Engineer: A loop glycine, with no side chain to shield its backbone, marks this site on a SnoaL-like domain-containing protein from Nocardiaceae. The binder is a nanobody, numbered sequentially.

Target: MSEITHADVVYGVQTAIAMYTQALDTGRTDDIVATFGAEATSEIDGVGTFQGHDALQEVYAGMVPTAPQRHLVGNIVITSWTAGEAAATSDLVFLLRGENGWAVQLLGRYEDVLVRDGDAWLFRSRKLSLTM

Starting nanobody: EVQLQASGGGLVQPGGSLRLSCAASGITLSDYYVSWYRQAPGKQREVVATINPSGRTFYQDSVEGRFTISRDMAKNTVYLQMNSLKPEDTAVYFCNALNFWIEGGYYWGQGTQVTVSS

Modelled complex:
């Protein structure tokens, strides 16, 4: 028995997104990069497109938090899937804690493609579009 | 009021060079990720070069070795030196400034046309 169900895919995709998000908000750059496949891309609106672990390490090392922050990702929709690959869209609310408390800094949308690697799902591509 | 003014586009022959400028007012560009994007007709907009606040530069593979992003802090201006231009570099070029930690810290300039044709 080894058939992957839709529910397995949803769980795997949601886990990958959560792992990326928590690593980013806690400045764990190696853990961010580990959510990506070796030749994966991250396209970051206003920053650029980066391919492969070396490039990803470099860009995400520049994004270590200097204040409390939260990326909250919701409205996750699996738009297509197979046992080995999935596409998803989601919404981002980025919160930053300032002098007057927590505030929404940015809104955005992710378009993701993930591939299965053993028990994990890794990003093959992740595109962030910002809403201003 | 924040403004980004992109300029320096034009018509050049293949193998030629252009230097684009992105001059800013209302912000200090060295506090921002400053990127040059390009968009050819019918294509998606793409980042070709970025300089981050610490001065580190990043390039799209297709332009690395040919394009150089730099900045002049005294003039509050970021440049894109484009050498060895090819027909596929034909596009409208835009500059963008982004700081994730500043409220509203996300600005676009208007485009400047670059045309590489014999």
């Amino acid at each position: 028995m080894s058939e992957i169900t839709h529910a397995d895919v949803v769980y795997g995709v949601q886990t990958a997104i959560a792992m990326y998000t928590q690593a980013l908000d806690t400045g764990r750059t190696d853990d961010i990069v580990a959510t990506f496949g070796a030749e994966a891309t991250s396209e970051i609106d206003g920053v650029g497109t980066f391919q492969g672990h070396d490039a990803l390490q470099e860009v995400y090392a520049g994004m270590v938090p200097t204040a409390p922050q939260r990326h909250l990702v919701g409205n996750i929709v699996i738009t297509s899937w197979t046992a080995g690959e999935a596409a998803a869209t989601s919404d981002l609310v980025f919160l930053l804690r300032g002098e007057n408390g927590w505030a929404v800094q940015l809104l955005g949308r992710y378009e993701d493609v993930l591939v299965r690697d053993g028990d994990a799902w890794l990003f093959r591509s992740r595109k962030l579009s910002l809403t201003m | 009021e924040v403004q980004l003014q992109a300029s320096g586009g034009g018509l050049v022959q293949p193998g030629g060079s252009l230097r684009l400028s992105c001059a800013a007012s209302g912000i200090t560009l060295s506090d921002y990720y400053v990127s040059w994007y390009r968009q050819a007709p019918g294509k998606q907009r793409e980042v070709v070069a970025t300089i981050n606040p610490s001065g580190r530069t990043f390039y799209q593979d297709s332009v690395e070795g040919r394009f150089t992003i730099s900045r002049d802090m005294a003039k509050n201006t970021v440049y894109l030196q484009m050498n060895s231009l090819k027909p596929e570099d034909t596009a409208v070029y835009f500059c963008n400034a982004l700081n994730f930690w500043i409220e509203g810290g996300y600005y676009w300039g208007q485009g400047t046309q670059v045309t590489v044709s014999s």

How do they meet?

Analyst: That glycine is the target's Gly46, whose backbone hydrogen-bonds to the binder's Ser35 and Tyr37. Nearby, the target offers hydrophobic side chains and the acidic Asp45 and Glu58. All structures and outcomes here are computed predictions, plausible but never measured.

Engineer: In the binder's CDR3, Asn96 grazes the target's Gly46. What does p.Asn96Asp do to the starting design, our incumbent?

Analyst: It is predicted to be deleterious, and is dropped. The binder's Arg45 gains a salt bridge to the target's Asp45, but its Tyr37 loses hold of Gly46. A negative charge may sit poorly by this acidic loop.

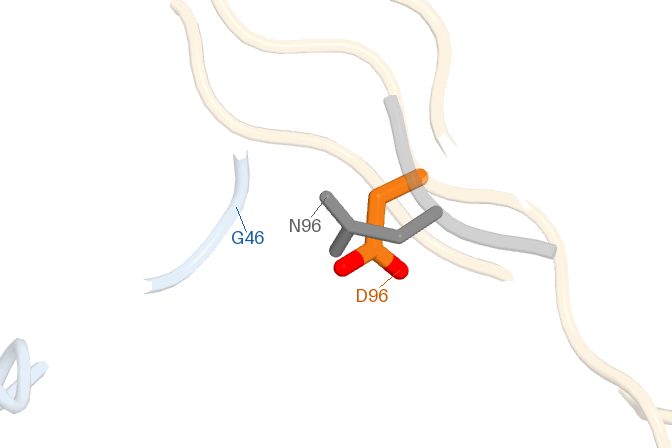
p.Asn96Asp near Gly46, with the old side chain gray, the new one orange and target residues blue. Here and below, any dashes link polar atoms that lie close in one sampled model; the text counts only contacts that most of the models share.

Engineer: And p.Ile102Leu/p.Glu103Lys? Both CDR3 residues only brush the target's Gln105.

Analyst: The pair is predicted to be neutral, so the incumbent stays. Leu102 adds a backbone hydrogen bond to Gln105, while Lys103 remains peripheral.

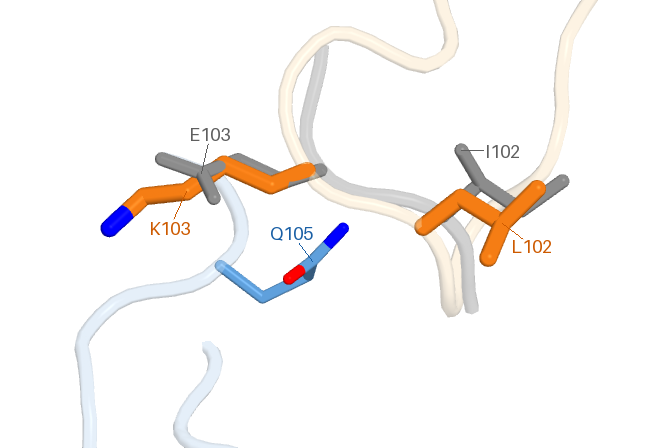
p.Ile102Leu/p.Glu103Lys beside the target's Gln105.

Engineer: In CDR2, Thr50 hydrogen-bonds to the target's Val47 backbone, and Phe58 rests on the target's Phe50 and Glu58. What about p.Thr50Trp/p.Phe58Ile?

Analyst: A large predicted loss, with no reliable placement of the binder. This discarded mutant alone cannot assign blame to either edit.

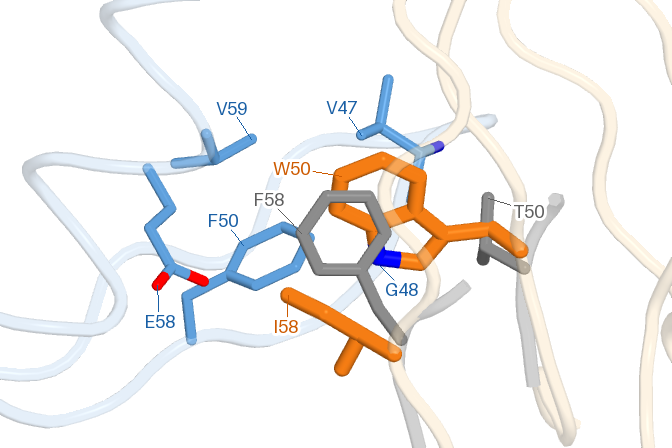
p.Thr50Trp/p.Phe58Ile with the target's Val47, Phe50 and Glu58.

Engineer: Then p.Phe58Ile alone, at that same contact with the target's Phe50 and Glu58?

Analyst: The modelled interface holds level, and Phe58 stays. Isoleucine keeps only the Phe50 contact, and the binder's Gly104 gains a backbone hydrogen bond to the target's Gln105. That implicates Trp50 in the previous mutant, probably too bulky to replace threonine.

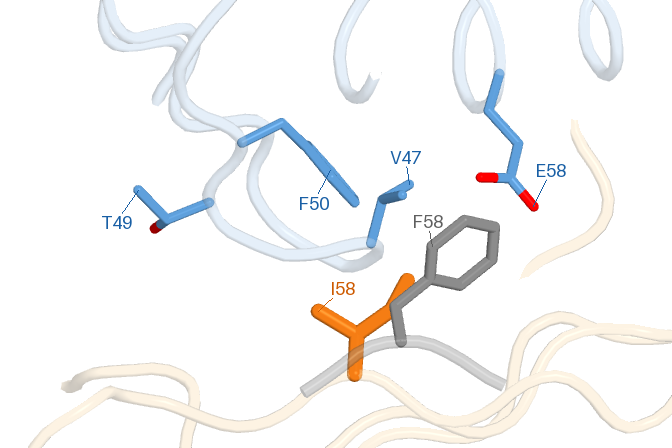
p.Phe58Ile by the target's Phe50 and Glu58.

Engineer: CDR3's Tyr106 hydrogen-bonds to the target's Asp45 and lies against Leu130 and Met132. How does p.Tyr106Asp fare?

Analyst: The modelled interface deteriorates sharply, leaving no trustworthy pose, and Tyr106 stays. Aspartate likely repels Asp45 and covers little hydrophobic surface.

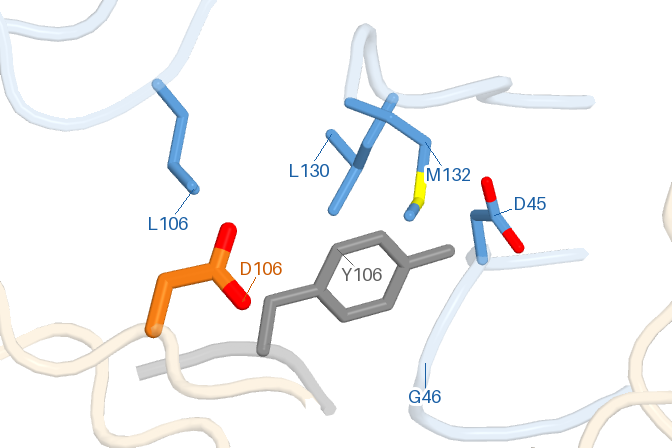
p.Tyr106Asp among the target's Asp45, Leu130 and Met132.

Engineer: What about p.Arg56Lys/p.Glu103Arg? CDR2's Arg56 forms a salt bridge with the target's Glu58, and CDR3's Glu103 skims the target's Gln105.

Analyst: A predicted gain, and the new incumbent. Lys56 preserves the bridge, Arg103 lightly meets the target's Ala103 through Gln105, and the binder's Phe58 reaches the target's Val59. Added positive charge may suit an acidic target, though neither edit can take sole credit.

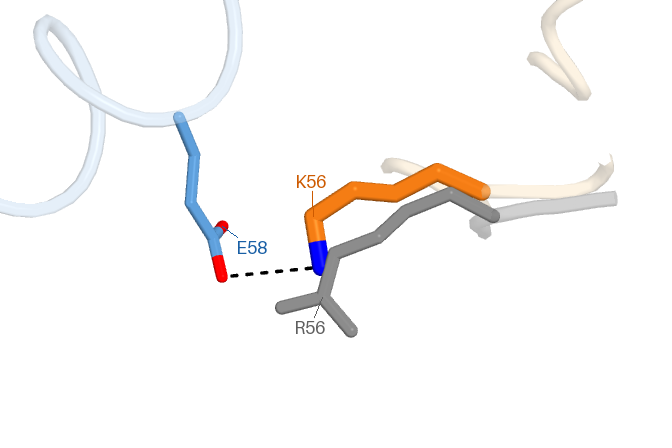
p.Arg56Lys facing the target's Glu58.

Engineer: The binder's Tyr106 now leans on the target's Met132. What happens with p.Tyr106Glu?

Analyst: It is predicted to be strongly deleterious, with no credible pose, and is dropped. A longer acid fares no better, again suggesting repulsion from the target's Asp45.

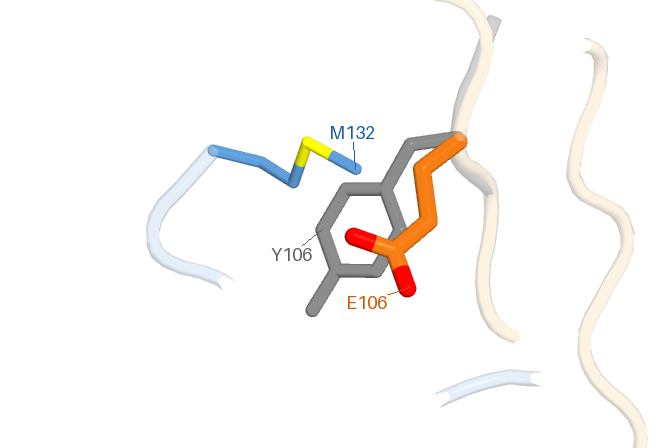
p.Tyr106Glu overlaid on the incumbent's pose, near the target's Met132.

Engineer: CDR3's Phe100 touches the target's Val47 and Met63. And p.Phe100Trp?

Analyst: A predicted loss, so Phe100 remains. Tryptophan instead meets the target's Ile44, Phe94, Leu106 and Leu128, with a backbone hydrogen bond to Gln105. The larger ring may seat differently, giving up useful contacts.

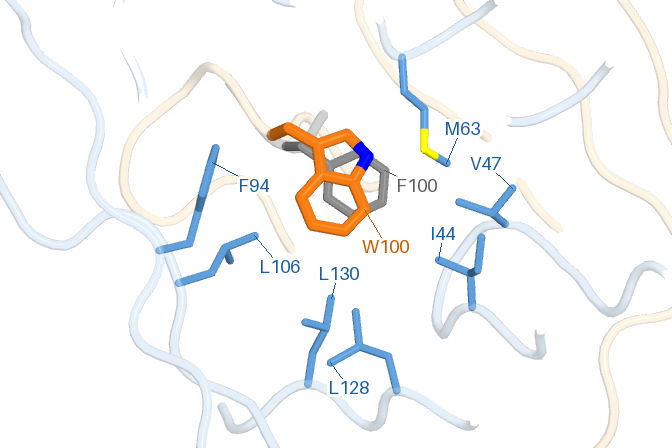
p.Phe100Trp among the target's Val47, Met63, Phe94 and Leu106.

Engineer: CDR3's Leu98 sits against the target's Gly46 and Leu130. What does p.Leu98Phe do?

Analyst: The modelled interface deteriorates greatly, and the incumbent stands. The ring adds contacts with the target's Val47 and Leu106, but the binder's Ser35 loses its hydrogen bond to Gly46, and Tyr37 its packing there. Bulk probably pries the loop away.

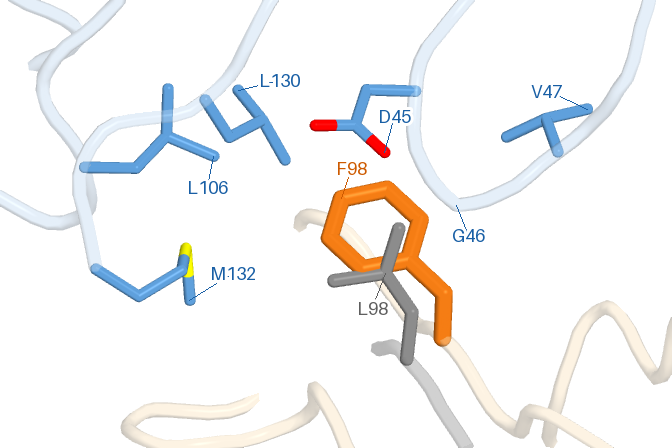
p.Leu98Phe near the target's Gly46, Val47 and Leu130.

Engineer: And p.Leu98Ile, replacing the same leucine by the target's Gly46 and Leu130?

Analyst: A large predicted gain, which becomes the incumbent. Ile98 shifts to the target's Met132, and the binder's Tyr106 meets the target's Leu106. Yet the binder's Lys56 lets go of Glu58, and its Tyr37 stops packing on Gly46. Isoleucine's branching may fit better, but the contacts hardly explain the size of the gain.

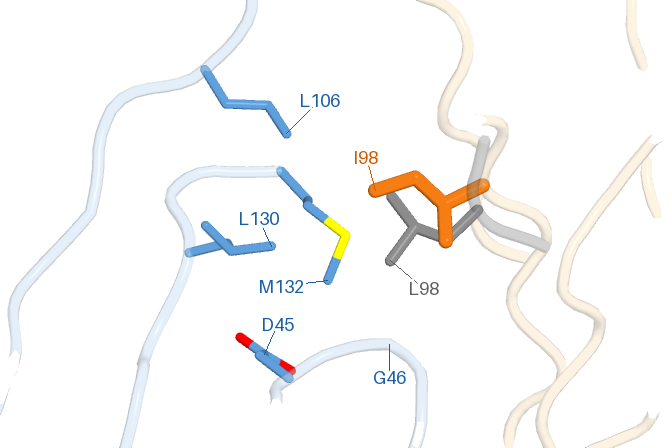
p.Leu98Ile near the target's Gly46, Leu130 and Met132.

Engineer: CDR1's Tyr33 covers the target's Val47 and hydrogen-bonds to the Gly62 backbone. What about p.Tyr33Ser?

Analyst: It is predicted to be severely deleterious, leaving the pose uncertain, so tyrosine stays. Serine has a hydroxyl but presumably lacks the reach and packing surface.

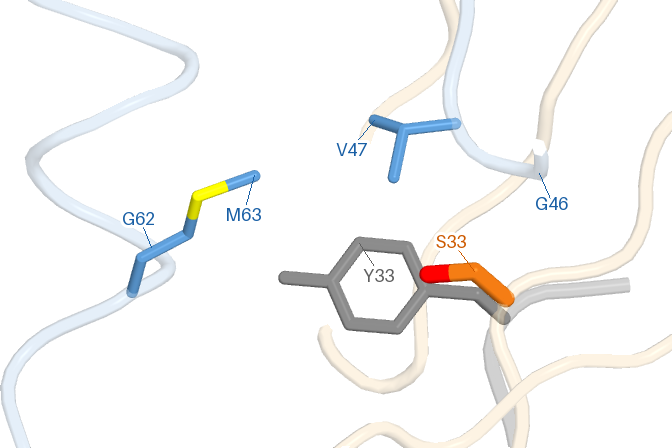
p.Tyr33Ser with the target's Val47 and Gly62.

Engineer: The binder's Tyr106 currently contacts the target's Leu106 and Met132. How about p.Tyr106Phe?

Analyst: A predicted loss, not carried forward. Both contacts survive, though the binder's Phe100 loses a backbone hydrogen bond to the target's Gln105. A polar tip may help here, but the contacts leave that unclear.

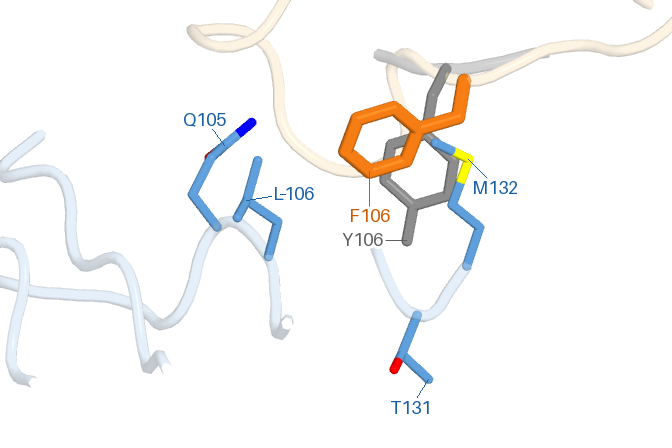
p.Tyr106Phe against the target's Leu106 and Met132.

Engineer: In CDR3, Asn96 skirts the target's Gly46 and Met132, and Ile98 rests on Met132. What of p.Asn96Gln/p.Ile98Asp?

Analyst: The modelled interface deteriorates badly, with no dependable pose, and both edits are dropped. Burying aspartate against hydrophobic residues is plausibly costly, although glutamine may contribute.

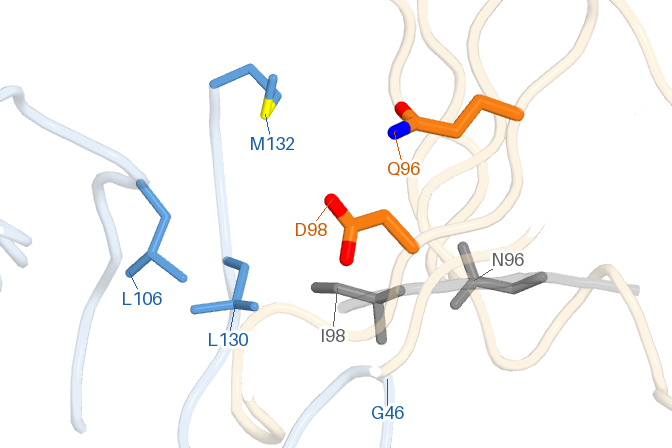
p.Asn96Gln/p.Ile98Asp near the target's Gly46 and Met132.

Engineer: CDR1's Ser35 hydrogen-bonds to the target's Gly46 backbone. What does p.Ser35Asn do?

Analyst: A large predicted loss, so serine stays. Asparagine keeps the bond and presses on Gly46. Salt bridges form to the target's Asp45 and Glu58, but the binder's Phe58 leaves Glu58 and Val59. Extra bulk may shift the binder.

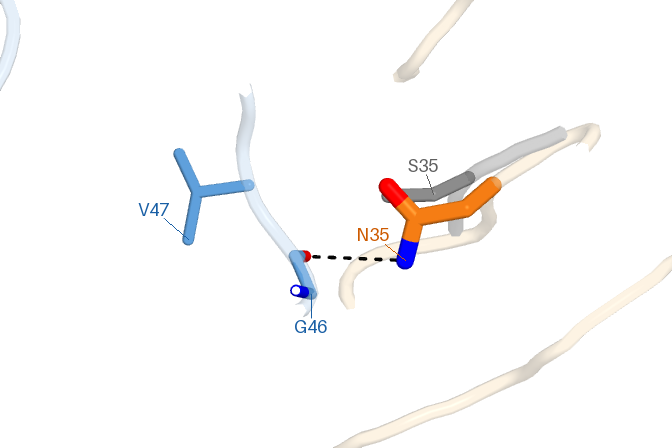
p.Ser35Asn beside the target's Gly46 and Val47.

Engineer: And p.Ser35Thr, at that same hydrogen bond to the target's Gly46?

Analyst: It too is predicted to be strongly deleterious, and is discarded. The bond persists and the binder's Lys56 regains the target's Glu58, so the contacts offer no explanation. Perhaps even a methyl crowds this spot.

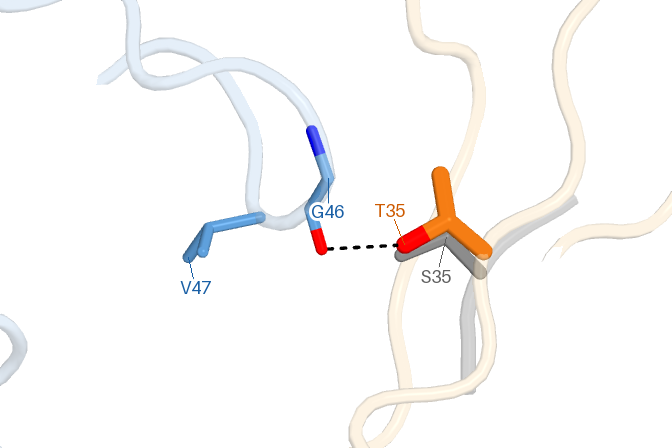
p.Ser35Thr beside the target's Gly46 and Val47.

Engineer: What about p.Tyr106Arg, replacing the ring on the target's Leu106 and Met132?

Analyst: The modelled interface improves, making this mutant the incumbent. Arginine retains Met132 and forms a salt bridge with the target's Asp45. The binder's Trp101 gains the target's Phe94 and takes over Phe100's backbone hydrogen bond to Gln105. Complementary charge likely helps, consistent with both acids faring poorly.

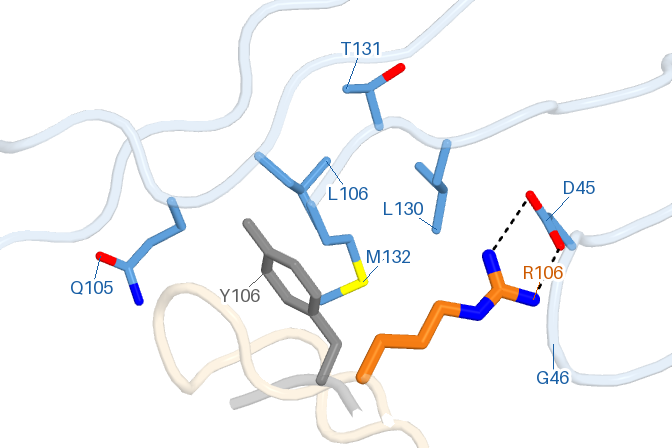
p.Tyr106Arg with the target's Asp45 and Met132.

Engineer: The binder's Ser35 still bonds to the target's Gly46 backbone. How does p.Ser35Asp fare?

Analyst: A large predicted loss, without a convincing pose, so the incumbent holds. Aspartate is larger than serine, like the other replacements, and its charge probably suits the acidic loop poorly.

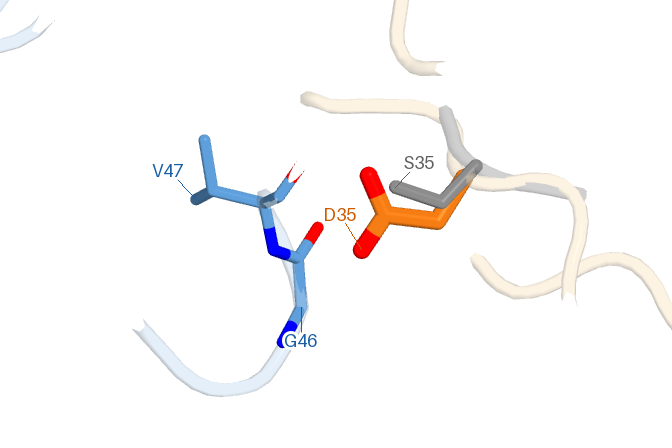
p.Ser35Asp overlaid on the incumbent's pose, by the target's Gly46 and Val47.

Engineer: In CDR3, Phe100 nestles against the target's Val47, Leu106 and Leu130, while Arg106 pairs with Asp45 and touches Met132. What about p.Phe100His/p.Arg106Lys?

Analyst: The pair is predicted to be heavily deleterious, yields no reliable pose and is dropped. Histidine may be too polar for that patch, or lysine a poor stand-in for arginine; the effects cannot be separated.

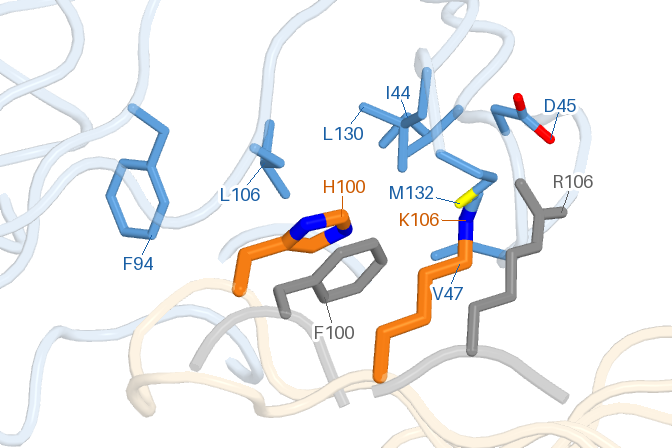
p.Phe100His/p.Arg106Lys among the target's Asp45, Val47, Leu130 and Met132.

Engineer: Which design comes out best?

Analyst: The one carrying p.Arg56Lys/p.Leu98Ile/p.Glu103Arg/p.Tyr106Arg, a large predicted gain over the start, with a confidently modelled interface.

Its sequence: EVQLQASGGGLVQPGGSLRLSCAASGITLSDYYVSWYRQAPGKQREVVATINPSGKTFYQDSVEGRFTISRDMAKNTVYLQMNSLKPEDTAVYFCNAINFWIRGGRYWGQGTQVTVSS

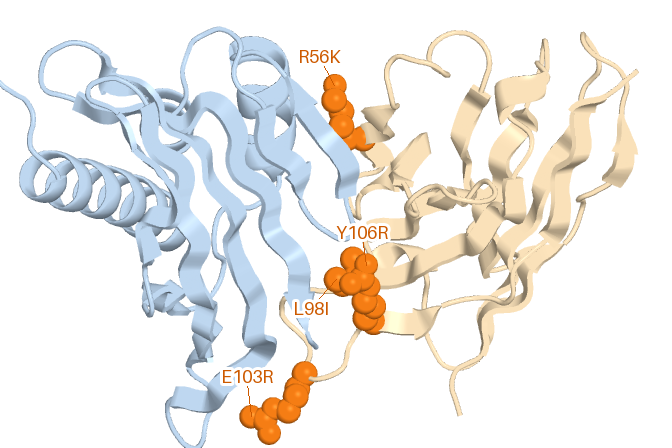
The whole final complex, with the target pale blue, the binder pale orange and changed side chains as orange spheres.

Engineer: So what does this target want from a binder?

Analyst: The predictions favor a close fit to the backbone of the target's Gly46 and Val47, hydrogen-bonded by the binder's small Ser35 and Thr50 and its framework Tyr37. Around that, they favor tyrosine at binder position 33, isoleucine at 98 and phenylalanine at 100, covering the target's Val47, Leu106, Leu130 and Met132. The binder's Trp101 contacts the target's Phe94 and Leu96, though no mutant tests it.

They also favor positive partners for the target's acids: the binder's Arg106 for Asp45 and a basic residue at 56 for Glu58. Binder position 58 tolerates isoleucine, and 102 and 103 appear permissive. They disfavor acids at binder positions 35, 96 and 106, shrinking Tyr33, and extra bulk at 35, 98, 100 and probably 50, even when it adds contacts.